A minibinder against a cyanobacterial DUF4351 protein

A phenylalanine on a short strand marks this site, lying beside a helical face rich in isoleucine. It belongs to a DUF4351 domain-containing protein from Cyanobacteriota, and the sequence used may be just one domain. Nothing here rests on binding measurements; every structure and effect was predicted.

Target: MTPAVVKPSSWLTTGIRVEKVNNLNLFKFTDELGLRMQELLDKKKADSLTPEEAAQLEAIGELDVIFSYINAIIASQA

Starting binder, 90 residues: SIDYARVAERAFEQLMRRHGELDEEARREARRHWRRLMREFRREHAKLPGPENEEAKQLLVLLVLVAAVDFMVELAARQRVREAAEAAGQ

Predicted starting complex, target first:
Amino acid sequence: MTPAVVKPSSWLTTGIRVEKVNNLNLFKFTDELGLRMQELLDKKKADSLTPEEAAQLEAIGELDVIFSYINAIIASQA
Amino acid sequence: SIDYARVAERAFEQLMRRHGELDEEARREARRHWRRLMREFRREHAKLPGPENEEAKQLLVLLVLVAAVDFMVELAARQRVREAAEAAGQ
């Protein structure tokens, strides 16, 4: 049986936007993806995630971490 | 100015530490894949000189890191299947 796998790249074309703050380009979720993440977090609190939804939440979380590392390292060089 | 290759390398190492569940074989595969990604990054980055291309250069960093994490997620999934089979005595 193959476990559910969702790749962070699934959201590259529709889930990412760039916001300029103090001359730095920061990666952020689009409103749509942010709302989806909140929906999945609510289901997790209610213990109602399906395996596929859990894989989606994990992938969105990985993307958020990637944003955080890029944004922090760029800011440290400025 | 920002050294985008260094940004990519530092973020990759942090992501490797985040994926502490990967065994040594998976880590070697992830690093080999990363070296291929960085060759492509350097080729594309060289096409984007000048300050007007800062957003595009930053996007290249995002793209190689997302590709690296895609592969780490796949490696972790393969490892979980292998570990489950070992636990079941297979």

That phenylalanine is target F27. The binder's third helix laid L62 against it and against target L12, I16, F67 and I70, while binder D70 hydrogen-bonded to target S9. The binder's first helix ran along target I66, Y69 and I73, with binder R18 and H19 meeting target E62. Each candidate added binder mutations to the current lead, initially this starting design.

The first candidate, R6E with R18K, left the modelled interface essentially unchanged. Binder position 6 only grazed target Q77 with either charge. The shorter lysine stayed against target V65 but lost the salt bridge to target E62, suggesting that this ion pair contributed little.

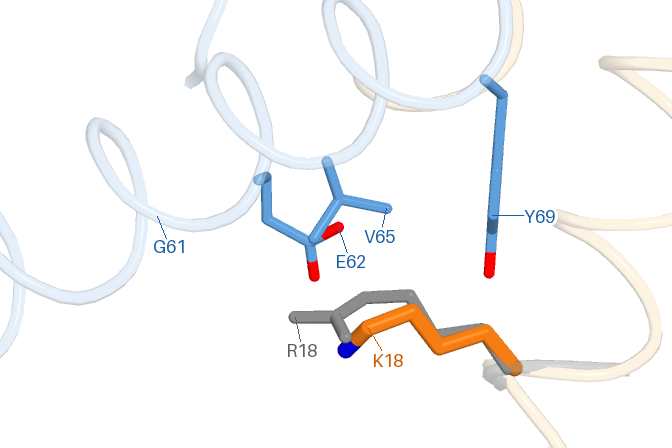
R18K near target E62, V65 and Y69, with the old side chain gray, the new one orange and target residues blue. Each close-up shows one of several predicted models, with close polar atoms joined by dashes; some don't hold up in repeat predictions, and the text doesn't count them.

R18H with H19F also made no appreciable difference to predicted binding. The new histidine hydrogen-bonded to target E62 in place of the salt bridge, and the phenylalanine rested against that glutamate where H19 had made a hydrogen bond. This polar edge seemed accommodating.

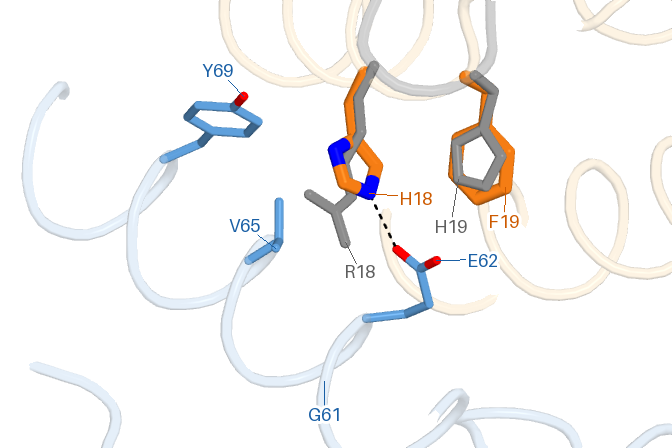
R18H and H19F beside target E62, V65 and Y69.

Combining L59W, V69F, V73M and E74W made the modelled interface deteriorate sharply. Binder W59 spread over target I16, V18 and F27, and binder F69 added target P8 to the valine's partners, while the other new side chains found little to touch. The contacts do not explain the loss, though so much added bulk may have been hard to fit.

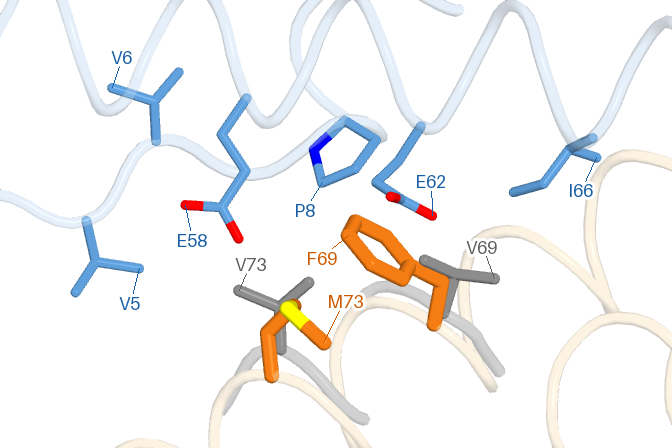
V69F and V73M with target V5, V6, P8, E58, E62 and I66.

D3R, L15P, L62Y and D70L together were predicted to destabilize the complex severely, and no reliable binding arrangement emerged. Proline could disrupt the first helix, tyrosine brought a hydroxyl to a hydrophobic patch, and leucine could not reproduce the aspartate's hydrogen bonds to target S9. Any of these might have contributed.

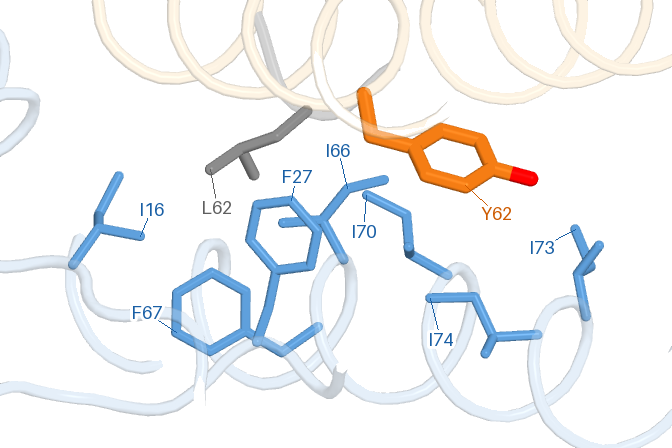
L62Y among target I16, F27, I66, F67 and I70.

A candidate carrying I2V, A11S, L15E and E74P was predicted to bind far more weakly. Binder L15 had lain against target I66 and Y69. Glutamate hydrogen-bonded to the tyrosine, but gave up the isoleucine and brought its negative charge close to target E62. Repulsion is a plausible cause, as is the proline in the third helix.

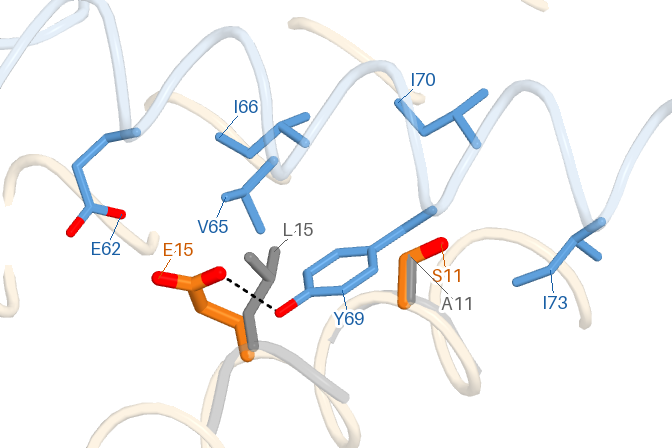
L15E and A11S near target E62, I66, Y69 and I70.

With D3N and R6V, the modelled interaction held steady. Binder residue 3 bonded to target Q77 through its backbone, which asparagine did equally well, and valine at 6 was as peripheral as arginine had been.

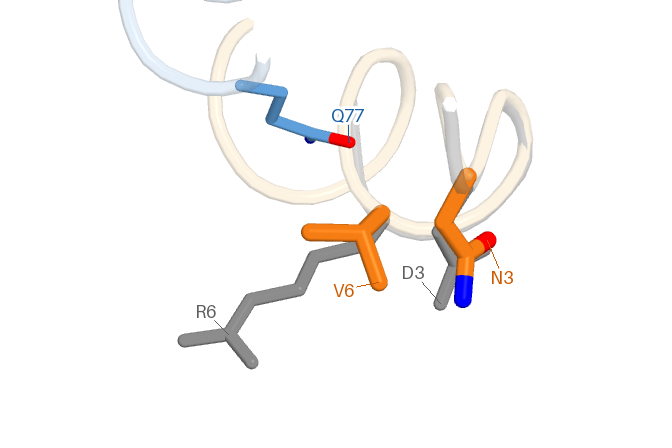
D3N and R6V beside target Q77.

H19R paired with L62I was predicted to diminish binding. The arginine formed salt bridges with target E58 and E62, but the isoleucine, branched closer to the backbone than leucine, no longer reached target L12 or I16. The binder's V7 and R10 also lost contact with target I74 and I73, respectively. The added ion pairs apparently did not compensate.

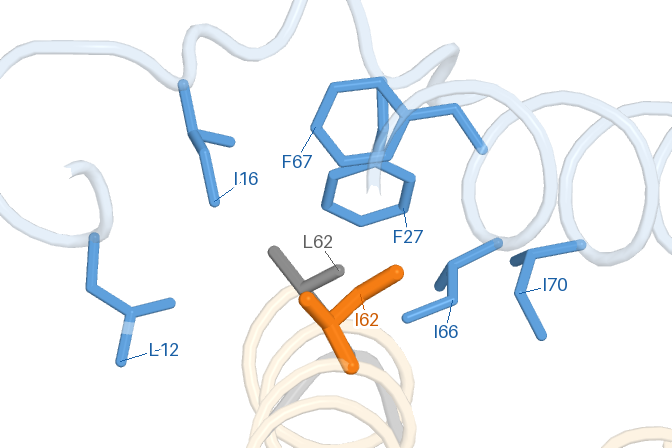
L62I with target L12, I16, F27, F67 and I70.

For E54L, Q58R, L63R and D70R, the modelled interaction got much weaker, and the binder could not be placed with confidence. Arginines replaced side chains that had met target F27, L12 and S9. Several long cations probably suited this largely nonpolar surface poorly, and the one at 70 may also have been repelled by target K7.

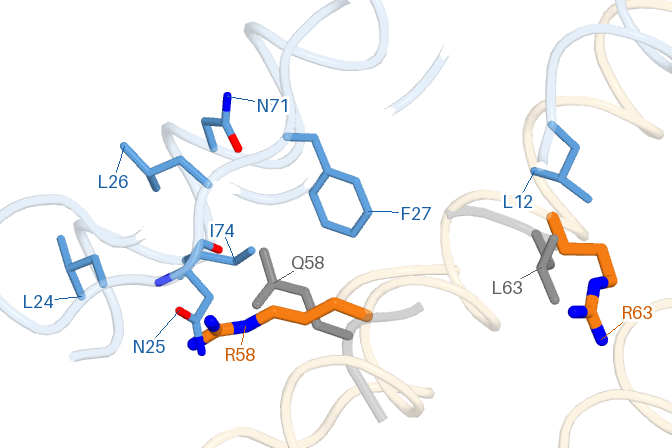
Q58R and L63R near target L12, N25, F27 and I74.

R10E with A68I was predicted to stabilize the complex, and this candidate became the current lead. Glutamate lay against target I73 as arginine had, neither residue at binder position 68 made a lasting target contact, and binder I2 settled onto target I74. These small differences hardly explain the gain. Better packing within the binder is possible, but neither mutation was tested alone.

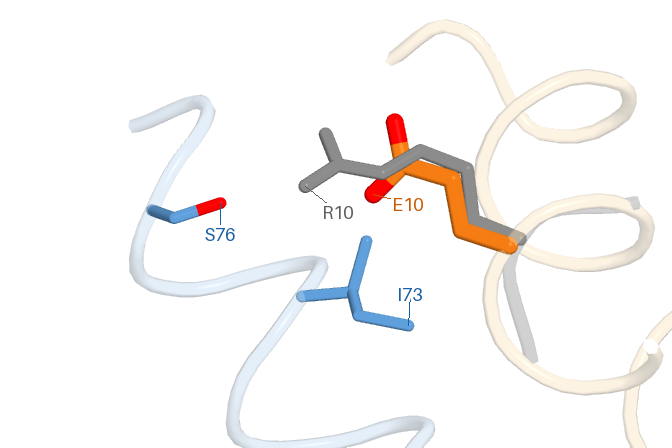
R10E beside target I73 and S76.

Adding D3T, Q14L, L62V and V81Y left predicted binding about level, so the current lead stood. Valine at 62 retained only target F27 and I70, and binder positions 3 and 14 loosened their hold. Meanwhile binder Y81 reached target M1 as well as P3, and binder Y4 hydrogen-bonded to target Q77. Gains at the margins may have offset the thinner central packing.

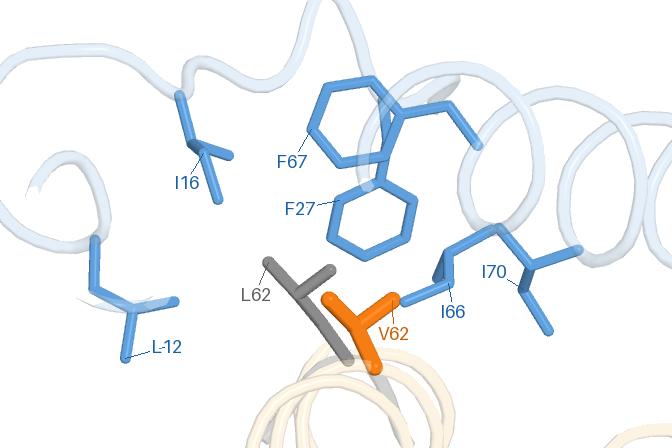
L62V with target L12, I16, F27, F67 and I70.

The modelled interface deteriorated with V7I, E54L, Q58R and D70E. Arginine at 58 lost the glutamine's hydrogen bond to the target N25 backbone and its contact with target I74. Glutamate at 70 still bonded to target S9 but left target K7. The binder shifted, perhaps partly to fit that longer acid, and its L15 came off target Y69.

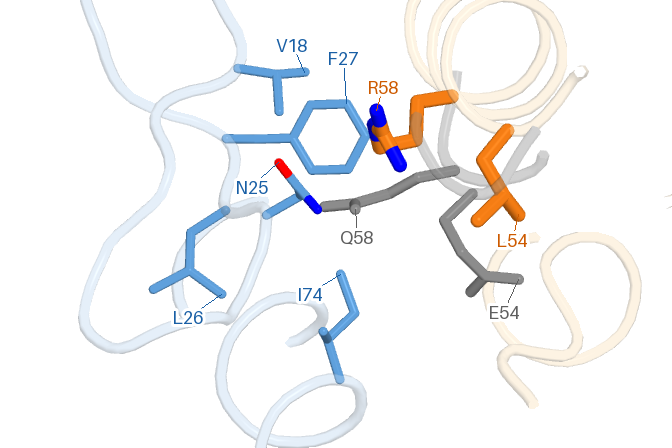
Q58R and E54L near target V18, N25, F27 and I74.

E55L, V61I, L62D and D70L were predicted to diminish binding drastically, leaving no trustworthy model of the complex. Aspartate at 62 would put a charge on the hydrophobic patch around target F27, where shedding water is costly, and leucine at 70 again removed the side chain that bonded to target S9. Both are likelier causes than the other mutations.

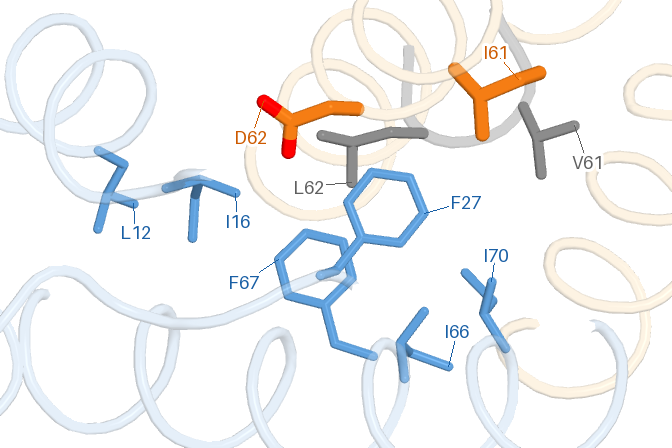
L62D and V61I with target L12, F27, I66, F67 and I70.

The candidate with R18I, L62M, D70S and V81Q was predicted to bind much more weakly. Methionine kept only target I16 and F27 from the leucine's partners, and serine merely brushed target P8 and S9, seemingly too short to stand in for aspartate. Binder residue 18 lost its salt bridge, residue 81 left target P3, and the whole binder moved.

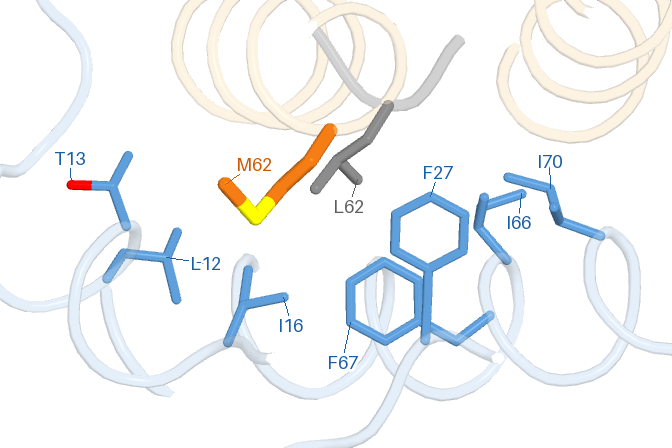
L62M among target L12, I16, F27, F67 and I70.

R6K and E74D had no real effect on the modelled interaction. The lysine remained marginal to target Q77, while the aspartate made a salt bridge to target K7, which glutamate had only skimmed. An ion pair at the rim competes with water, which may be why it bought so little.

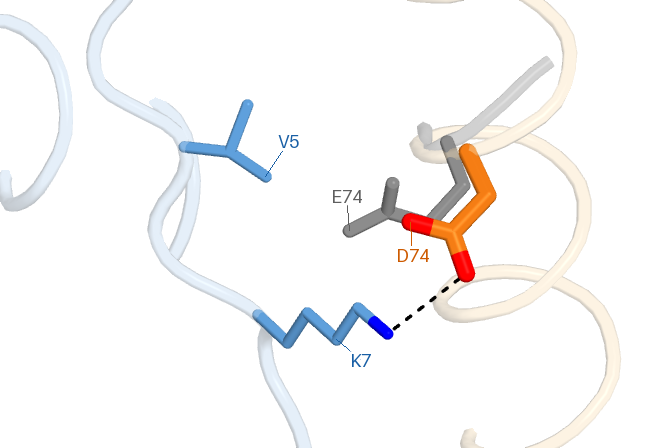
E74D beside target V5 and K7.

Together, D3T, V7M, H19G and Q58L were predicted to destabilize the complex. Methionine at 7 touched target I73 but not I70 or I74, and the hydrogen bonds from binder positions 3, 19 and 58 disappeared. Leucine at 58 did stay against target F27 and I74. With losses so widespread, no single mutation could be blamed.

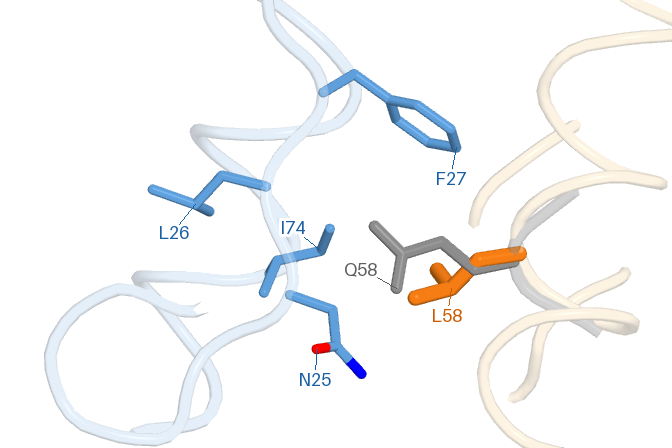
Q58L near target N25, F27 and I74.

S1N with A11R made the modelled interaction weaker. Little changed at the binder's first residue, but arginine leaned on target Y69, which alanine had scarcely reached. Binder D3, V7 and E10 lost contacts with target Q77, I74 and I73, respectively, as though the long side chain had nudged the first helix aside.

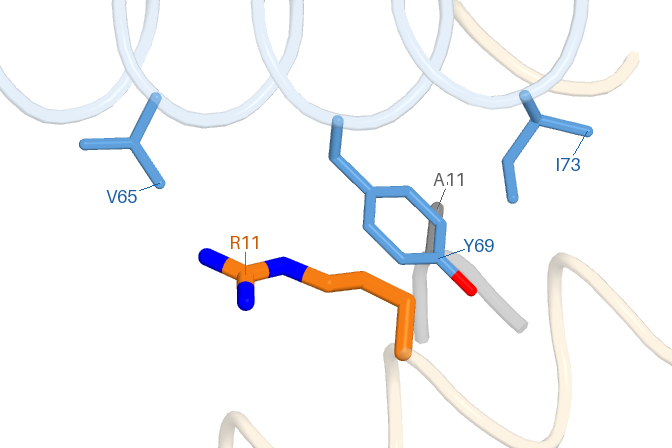
A11R with target V65, Y69 and I73.

A11V, A30V, E55V and Q58L were predicted to boost binding, and all four were carried into the current lead. Valine at 11 reached target Y69 and I70, apparently filling space that alanine left open. Leucine at 58 gave up the glutamine's hydrogen bond but kept target N25, F27 and I74, a mostly nonpolar setting. Binder L59 gained target F27 as binder L62 lost target I16 and I70, while positions 30 and 55 contributed little directly. Since Q58L had also appeared in a candidate that fared worse, the credit belongs to the combination.

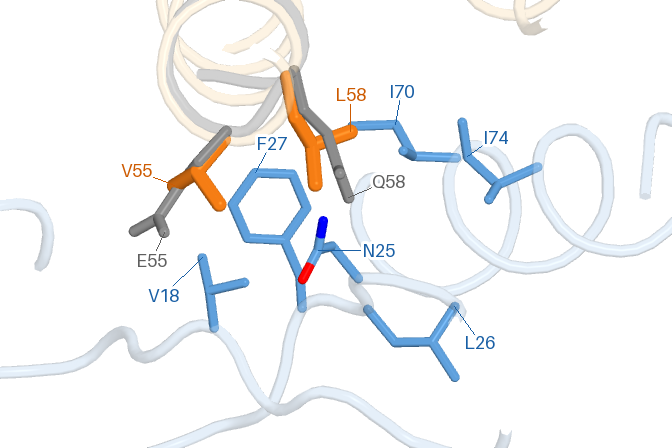
Q58L and E55V near target V18, N25, F27 and I74.

On that background, D3S, V7W, V55H and D70E made the modelled interface deteriorate markedly. Tryptophan covered target Y69, I70 and I73, more than valine had, and histidine met target V18. Glutamate at 70, however, kept the bond to the target S9 backbone while losing the one to its side chain. The binder shifted, pulling its V11 off target I70 and its L15 off target Y69, possibly to make room for the larger residues.

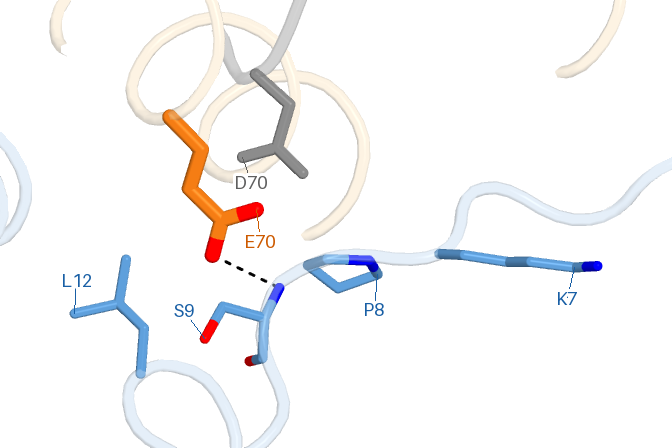
D70E with target K7, P8, S9 and L12.

I2V, E10K, L62F and L65E yielded a candidate predicted to bind far more weakly. Phenylalanine at 62 touched more of the hydrophobic patch than leucine, adding target I16, L63, I66 and I70. But glutamate at 65 all but abandoned target I66 and I70, valine at 2 slipped from target I74, and lysine at 10 reversed the charge beside target I73. A carboxylate facing isoleucines is the likeliest liability, although it was not isolated.

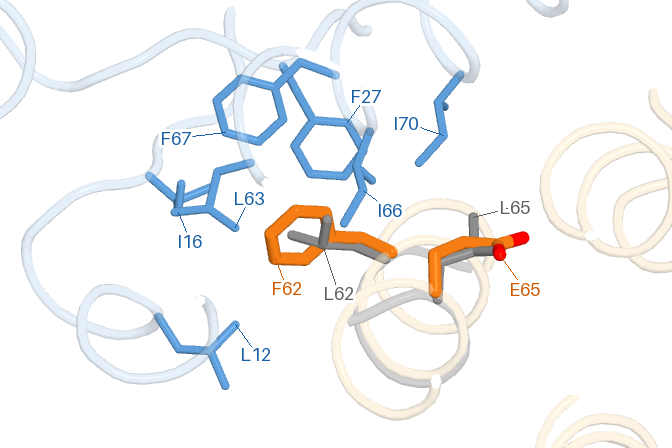
L62F and L65E among target L12, F27, I66, F67 and I70.

The best design overall carried R10E, A11V, A30V, E55V, Q58L and A68I. It was predicted to bind more tightly than the starting design, with a confidently modelled interface.

Final binder: SIDYARVAEEVFEQLMRRHGELDEEARREVRRHWRRLMREFRREHAKLPGPENEVAKLLLVLLVLVAIVDFMVELAARQRVREAAEAAGQ

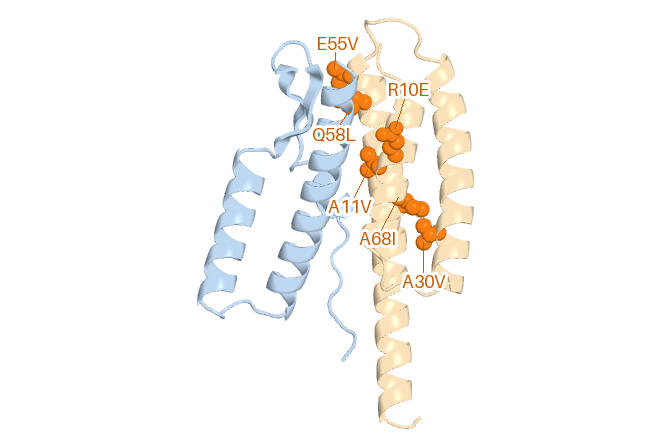
The final complex, with the target pale blue, the binder pale orange and side chains that differ from the start as orange spheres.

For this target, the predictions favor medium-sized aliphatic side chains across the hydrophobic face. That means leucine at binder positions 58 and 62 around target F27, leucine at 15 and 65 against target I66, and valine at 7 and 11 along target Y69, I70 and I73. At 62, only valine appeared in a candidate that held level. Aspartate is the preferred residue at binder position 70, bonding to both the backbone and side chain of target S9. Every candidate that replaced it did worse, though each carried other mutations too.

The rim looks more permissive, with binder positions 3, 6 and 18 accepting varied side chains and extra salt bridges bringing no evident gain. The predictions argue against charges on the hydrophobic patch, an acid at binder position 15 near target E62, prolines within the binder's helices, and bulky residues chosen simply to touch more of the target.